# Mutating a nanobody against a plant SpoU-type methyltransferase

The target was a tRNA/rRNA methyltransferase SpoU type domain-containing protein from Magnoliopsida, possibly a single domain of it.

Target sequence: MEKKVIESTIVVHNIAKRHNVGTMARSATAFGVTEVILVGRRDFNAFGSHGSTSHLCFRHFHSLNDARVYLKDKDFDICGVEITHDSLPVTQHPFTKSTAFLLGNEGTGLSAKECGICDFFVYIPQYGCGTASLNVTVAASIVLHHFGGPGTLRHATLCNYFRIEH

Starting nanobody (VHH): QVQLQESGGGLVQAGGSLRLSCAASGSISSHPAMTWYRQAPGKQREWVATMFSTGKLRYASSVEGRFTLSRDNAKNTVYLQMNSLKPEDTAVYYCNLNEYGRQYWGQGTQVTVSS

Predicted structure:
């Protein structure tokens, strides 16, 4: 039996600004994500805003629970991206298998329902002295990058980011 | 501030067992999230297992089924029971406490598994 490929994906549920969803999908493509999961409304206008990439599929679910069932049937962990008292630093690579990342709302973070479908949480360590939060698309790019990790990838497929120039 | 003290490391033959302890002291919340990491020489630090504040447990796939976390709340101590040890488990084991993104680290305890 062939070994299962280690994958990542993004779950989009409560992203207020449509261009953030499109930019996030572009970053996902750059890091080798082939499927983005949309939860709730099907009319996310961001679908059209990333039209320069043809490698990304969108899968829609009406509820967070439906998305969780689908992901768990595929043996994915669901990882929320948020600073909590329980969150683990993404830099320590706390990933054991294929992982779906759930990013919080730009202004309000992850809701209780969103947290309820997550298996665990990561945060992005910030080394500056400020209190600024990262833009959601930047946060997505950083966690996807750490999931794949250059030269230390143990549980995920390498992305071809080294071939993207200038 | 929080201070962590690991203990219980040592030399053991493959197939053997060790129990590591991580005692936390200082100004901590009840039932903090506590994590074990390990680092073999020349390698990056590797996540091993976490006990979340809710009591939920997560293990790296390389140790699942062989390692078990437990807690003694009266002593603010988390234990890592390591069974069926393999030479690849040889590393310095670090205890970590994560409090709202602020990390506290112990000094580490050496585990050496001989073949």
């Amino acid at each position: 039996m062939e070994k299962k490929v280690i994958e990542s994906t993004i779950v989009v549920h409560n992203i207020a600004k449509r261009h953030n969803v499109g930019t996030m999908a572009r970053s996902a493509t750059a890091f080798g994500v082939t499927e983005v999961i949309l939860v709730g409304r099907r009319d996310f206008n961001a679908f059209g805003s990333h039209g320069s990439t043809s490698h990304l599929c969108f899968r829609h679910f009406h509820s967070l629970n439906d998305a969780r069932v689908y992901l768990k049937d595929k043996d994915f962990d669901i990882c929320g991206v948020e600073i909590t008292h329980d969150s683990l630093p993404v830099t320590q690579h706390p990933f054991t298998k294929s992982t779906a990342f759930l990013l919080g709302n730009e202004g309000t973070g992850l809701s209780a329902k969103e947290c309820g479908i997550c298996d665990f949480f990561v945060y992005i360590p910030q080394y500056g002295c400020g209190t600024a939060s990262l833009n959601v698309t930047v946060a997505a790019s950083i966690v996807l990058h750490h999931f794949g990790g250059p030269g230390t990838l143990r549980h995920a497929t390498l992305c071809n980011y080294f071939r993207i120039e200038h | 501030q929080v201070q962590l003290q690991e203990s219980g490391g040592g030399l053991v033959q493959a197939g053997g067992s060790l129990r590591l302890s991580c005692a936390a002291s200082g100004s901590i919340s009840s039932h903090p999230a506590m994590t074990w990491y390990r680092q073999a020489p020349g390698k990056q630090r590797e996540w091993v297992a976490t006990m979340f504040s809710t009591g939920k447990l997560r293990y790296a796939s390389s140790v699942e089924g062989r390692f078990t976390l437990s807690r003694d709340n009266a002593k603010n101590t988390v234990y890592l029971q390591m069974n069926s040890l393999k030479p690849e488990d040889t590393a310095v084991y670090y205890c970590n406490l994560n409090e709202y993104g602020r990390q506290y680290w112990g000094q580490g305890t050496q585990v050496t598994v001989s073949s």

The site consisted mostly of loops, including the target's I83–P89 stretch, which met all three of the nanobody's CDR loops. Framework residues Y37 and W47 rested against the target's Q92, P94 and T96, while CDR2 also reached its D77, D119 and F120.

Residues are numbered sequentially along each chain, not by an antibody scheme. All structures and binding outcomes here are predictions, with no measurements behind them. Each mutant was made from the best design so far, called the parent, and compared with it.

## 1. K56Y

In CDR2, K56 hydrogen-bonded to the backbone of the target's D119. Replacing it with tyrosine was predicted to diminish binding sharply. No reliable bound structure emerged, but a rigid ring probably could not reach that backbone as flexible lysine had.

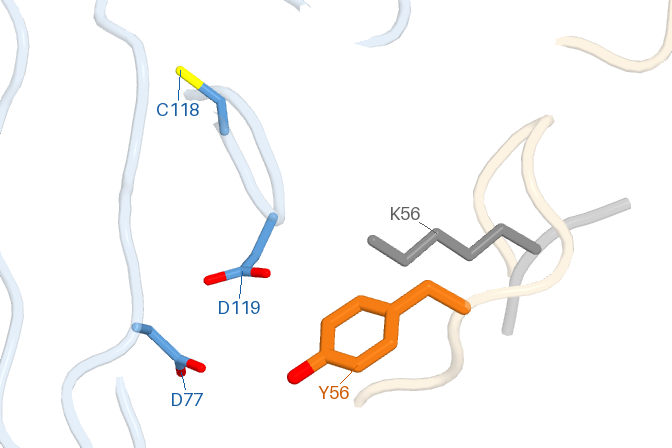
K56Y near target residues D77, C118 and D119, with the old side chain gray, the new one orange and the target's residues blue. Here and below, any dashes link polar atoms that lie close in one sampled model; some don't hold up in repeat predictions, and the text doesn't count them.

## 2. F52I

Isoleucine replaced CDR2's F52, which lay against the target's D86 and L88. Predicted affinity decreased steeply, and the mutant could not be placed with confidence. A shorter, branched side chain may cover this patch less well than a flat ring.

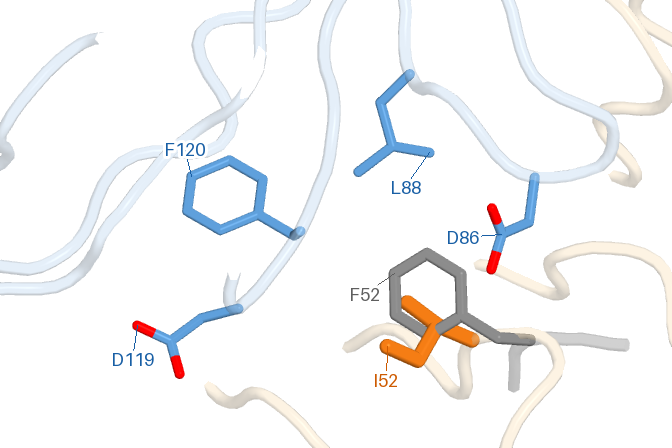
F52I beside target residues D86, L88, D119 and F120.

## 3. Y100W

Y100 in CDR3 rested on the target's T84 and H85. Tryptophan here was predicted to boost binding, and this mutant became the parent.

W100 kept both contacts and added hydrogen bonding to H85, including a link between backbones. The nanobody's N98 switched its hydrogen bond from the backbone of the target's S87 to Y123. The larger ring plausibly seated CDR3 more snugly.

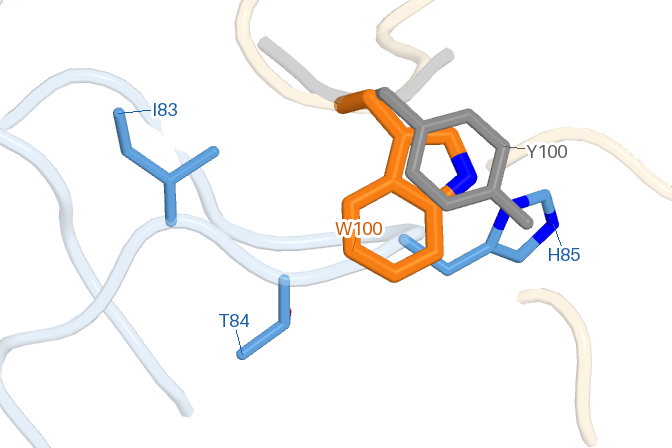
Y100W with target residues I83, T84 and H85.

## 4. P32G

CDR1's P32, which only grazed the target's H85, became glycine. Predicted affinity increased, so P32G was carried forward with Y100W.

G32 lightly touched the target's H85 and D86, while W100 lost a hydrogen bond to H85 but kept the backbone link. These contacts do not explain the gain, though removing proline's constraint may have let CDR1 relax.

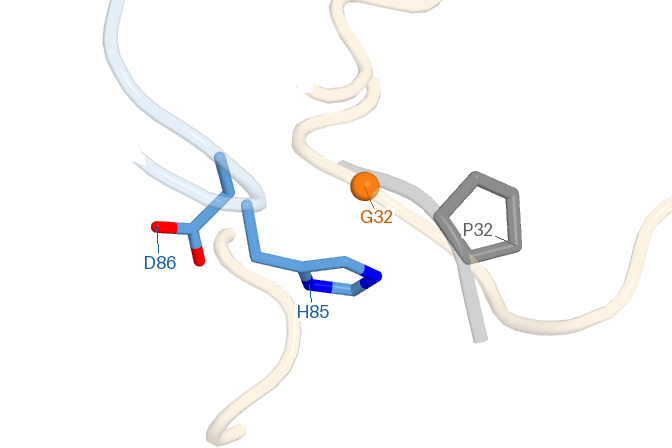
P32G near target residues H85 and D86.

## 5. G32F

The new glycine, at the edge of the target's H85 and D86, was changed to phenylalanine. This was predicted to be strongly deleterious.

F32 still made only glancing contact. The nanobody's H31 settled onto H85, but CDR3 lost its packing on the target's I83, its backbone bond with T84 and N98's bond to Y123. Bulk in CDR1 seems to have disturbed the neighboring loop.

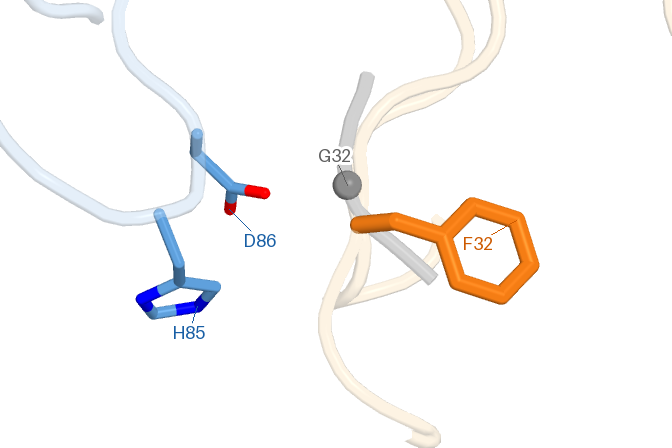
G32F near target residues H85 and D86.

## 6. F52Y

In the current parent, F52 contacted the target's D86, L88 and F120. Adding a hydroxyl to make tyrosine was predicted to be neutral, and the parent stayed. Y52 kept D86 and F120, while the nanobody's N98 picked up the contact with L88. Retaining the aromatic ring was probably enough.

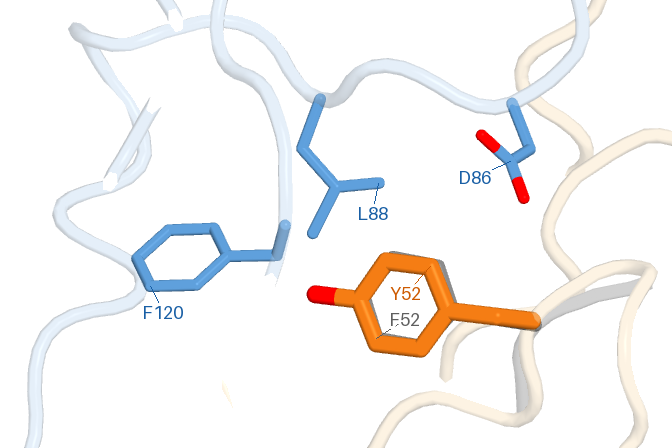
F52Y with target residues D86, L88 and F120.

## 7. W100Y

W100 now lay across the target's I83, T84 and H85, pairing backbones with the latter two. When it was reverted to tyrosine, predicted affinity decreased. The backbone bonds survived but the I83 contact did not, suggesting that tryptophan's extra reach mattered.

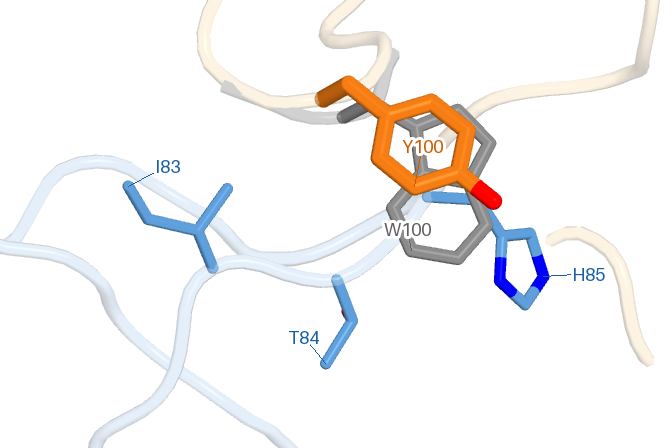
W100Y with target residues I83, T84 and H85.

## 8. A33T

A33 in CDR1 sat against the target's D86. Threonine was predicted to diminish binding greatly and gave no dependable model of the complex. There may be little room here for anything beyond a methyl group.

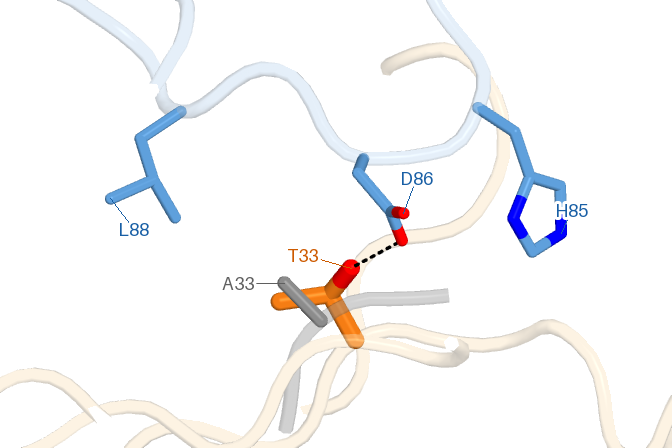
A33T beside target residues H85, D86 and L88.

## 9. T50H

Histidine replaced T50, a CDR2 residue touching the target's L88. The mutation was predicted to be deleterious.

H50 still met L88, but the nanobody's W47 traded packing on the target's P94 for a hydrogen bond to the H93 backbone. F52 also lost contact with the target's D86, and K56 with D119. The larger side chain likely displaced its neighbors.

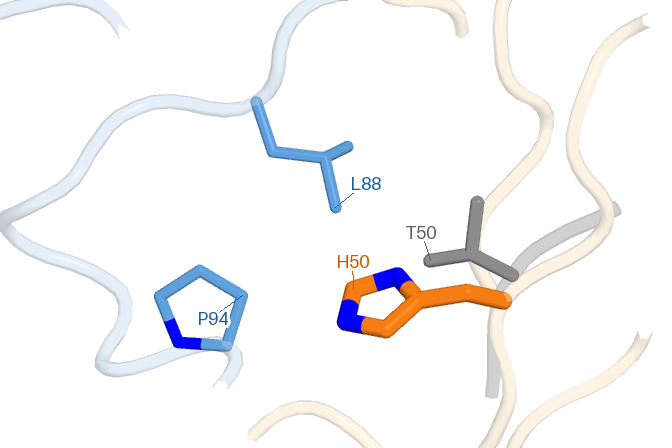
T50H with target residues L88 and P94.

## 10. E99G

CDR3's E99 only brushed the target's H85. With glycine in its place, predicted affinity decreased. G99 made the same faint contact, but neighboring W100 lost its backbone bond with H85, perhaps because glycine loosened the loop.

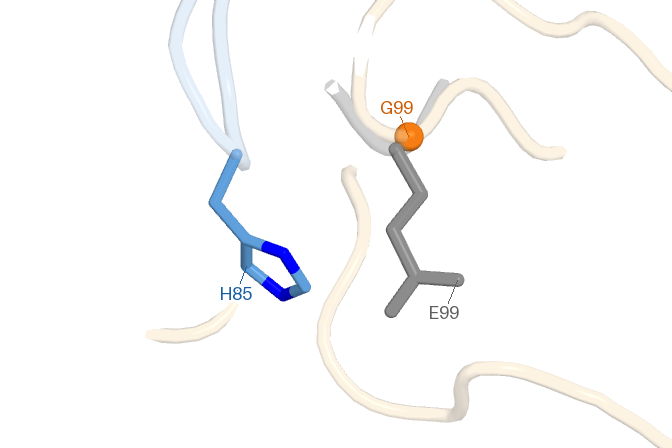
E99G near target residue H85.

## 11. Y59Q

Y59 in CDR2, in marginal contact with the target's T96, became glutamine. Predicted affinity was essentially unchanged, and the mutation was not kept. Q59 remained peripheral, which may explain the tolerance, although W100 lost its contact with the target's I83.

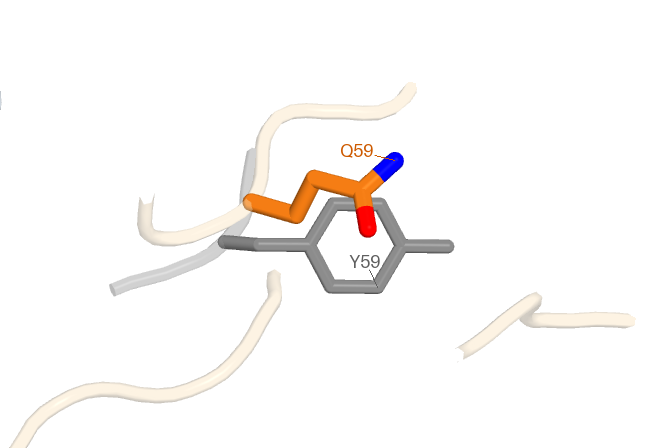
Y59Q, with no target residue close enough to be drawn.

## 12. F52K

Lysine took the place of F52 against the target's D86, L88 and F120. It was predicted to diminish binding.

Of those contacts, K52 kept only D86. It hydrogen-bonded to the target's D119 backbone, but the nanobody's K56 lost its own bond there. The mutant apparently gave up hydrophobic packing for an interaction the parent already had.

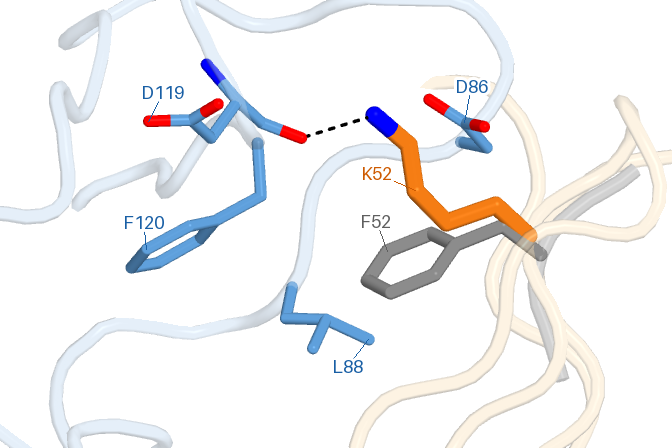
F52K beside target residues D86, L88, D119 and F120.

## 13. G101L

G101 in CDR3 used its backbone to hydrogen-bond to the target's Y123. A change to leucine was predicted to be deleterious.

L101 packed against the target's I83 and Y123, and N98 regained its bond to the S87 backbone. However, position 101 no longer bonded to Y123, nor W100 to the T84 backbone. Making room for a side chain probably shifted the loop at a cost the new packing could not repay.

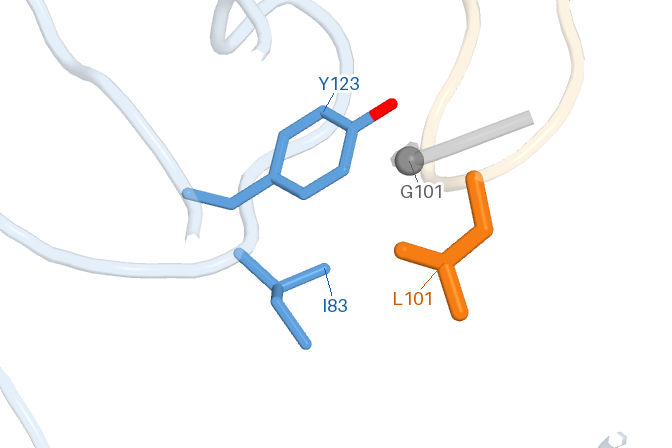
G101L with target residues I83 and Y123.

## 14. W100R

Arginine replaced W100, which spanned the target's I83, T84 and H85. Predicted affinity decreased dramatically, leaving the binding geometry uncertain. Although long, a flexible, charged side chain is presumably a poor substitute for a broad ring.

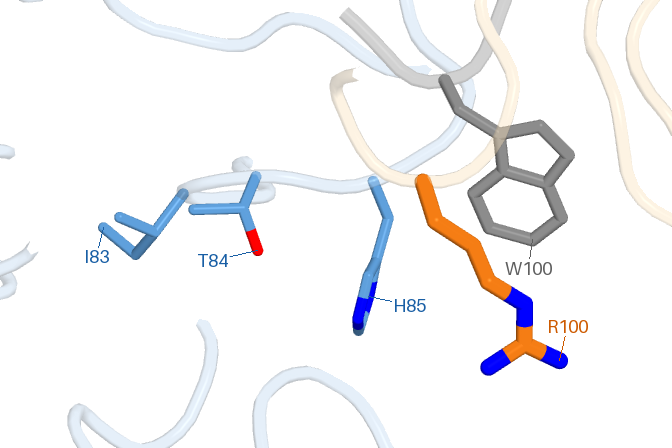
W100R with target residues I83, T84 and H85.

## 15. W100S

The same tryptophan on the target's I83–H85 segment was changed to serine. This was predicted to be highly deleterious, and no trustworthy complex resulted. Serine has the same backbone groups, so the likely cause was loss of the ring's packing surface.

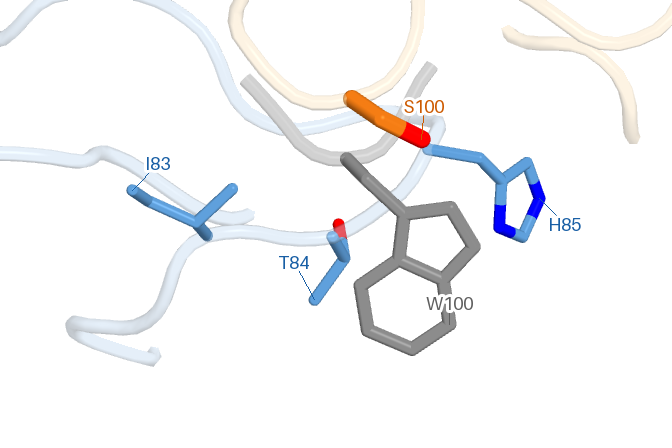
W100S with target residues I83, T84 and H85.

## 16. Q103E

Q103 in CDR3 lightly touched the target's P89 and Y123. Glutamate was predicted to be beneficial, and it joined Y100W + P32G in the parent. The contacts were unchanged and offer no explanation. Since the two side chains have similar shapes, a longer-range effect of charge is possible.

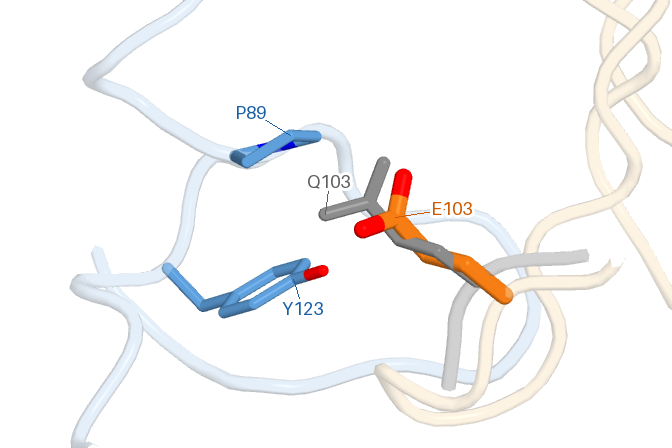
Q103E near target residues P89 and Y123.

## 17. H31Q

CDR1's H31, which skimmed the target's H85, was mutated to glutamine. The change was predicted to be neutral and was not carried forward. Q31 packed more closely against H85, but that contact apparently added little.

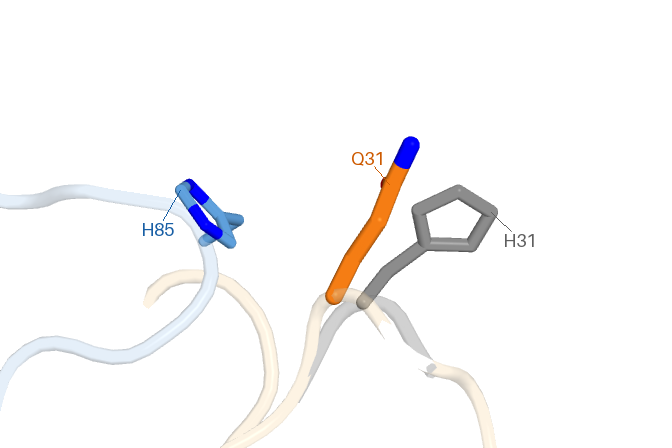
H31Q near target residue H85.

## 18. N98R

N98 in CDR3 both leaned on and hydrogen-bonded to the target's Y123. Arginine was predicted to diminish binding severely. The mutant had no convincing placement on the target, possibly because arginine was too long for the space.

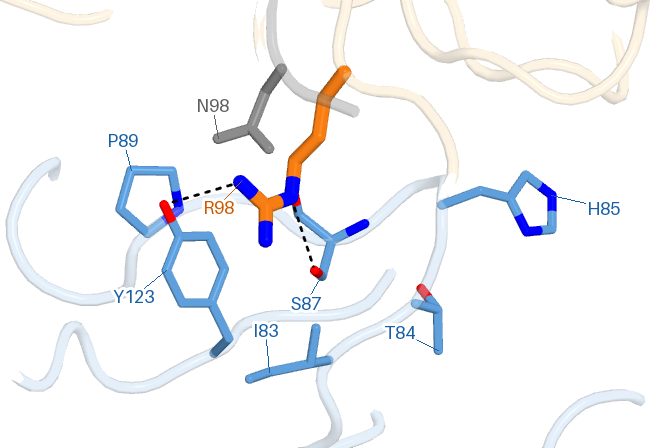
N98R among target residues I83, T84, H85, S87, P89 and Y123.

## What this target wants from a binder

The best design was P32G + Y100W + Q103E. Its predicted binding was far better than that of the starting nanobody, and its interface was modelled with confidence.

Final sequence: QVQLQESGGGLVQAGGSLRLSCAASGSISSHGAMTWYRQAPGKQREWVATMFSTGKLRYASSVEGRFTLSRDNAKNTVYLQMNSLKPEDTAVYYCNLNEWGREYWGQGTQVTVSS

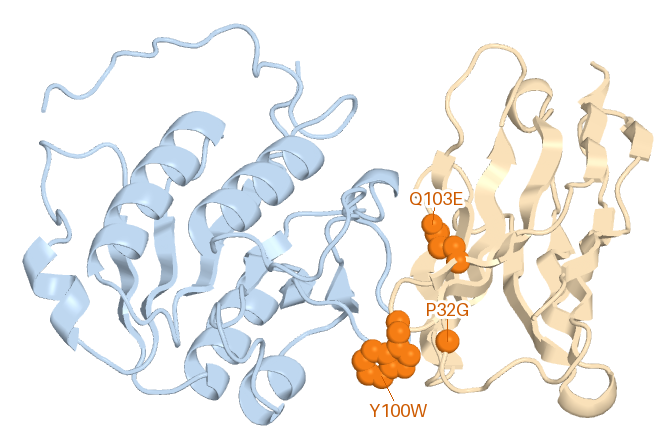
The final complex, with the target pale blue, the nanobody pale orange and the side chains that differ from the start as orange spheres.

In CDR3, the predictions favor a large aromatic at position 100 to cover the target's I83–H85 segment: tryptophan first, tyrosine behind it, and arginine or serine far behind. They also favor compact N98 and G101 for hydrogen bonding to the target's Y123, and glutamate at 99 and 103, despite little direct contact there.

In CDR2, they favor phenylalanine or tyrosine at 52, small T50 beside the target's L88, and K56 reaching the D119 backbone. In CDR1, the preference is for small residues, glycine at 32 and alanine at 33.

Other nanobody contacts were present in both the starting and final designs but went untested. S53 hydrogen-bonded to the target's H85 and D86, R58 formed a salt bridge with D77, Y37 met Q92, and W47 covered P94 and T96.

The predictions argue against adding bulk at nanobody positions 32, 33, 50, 56, 98 and 101, removing the rings at 52 and 100, or trading CDR3's backbone hydrogen bonds for extra packing.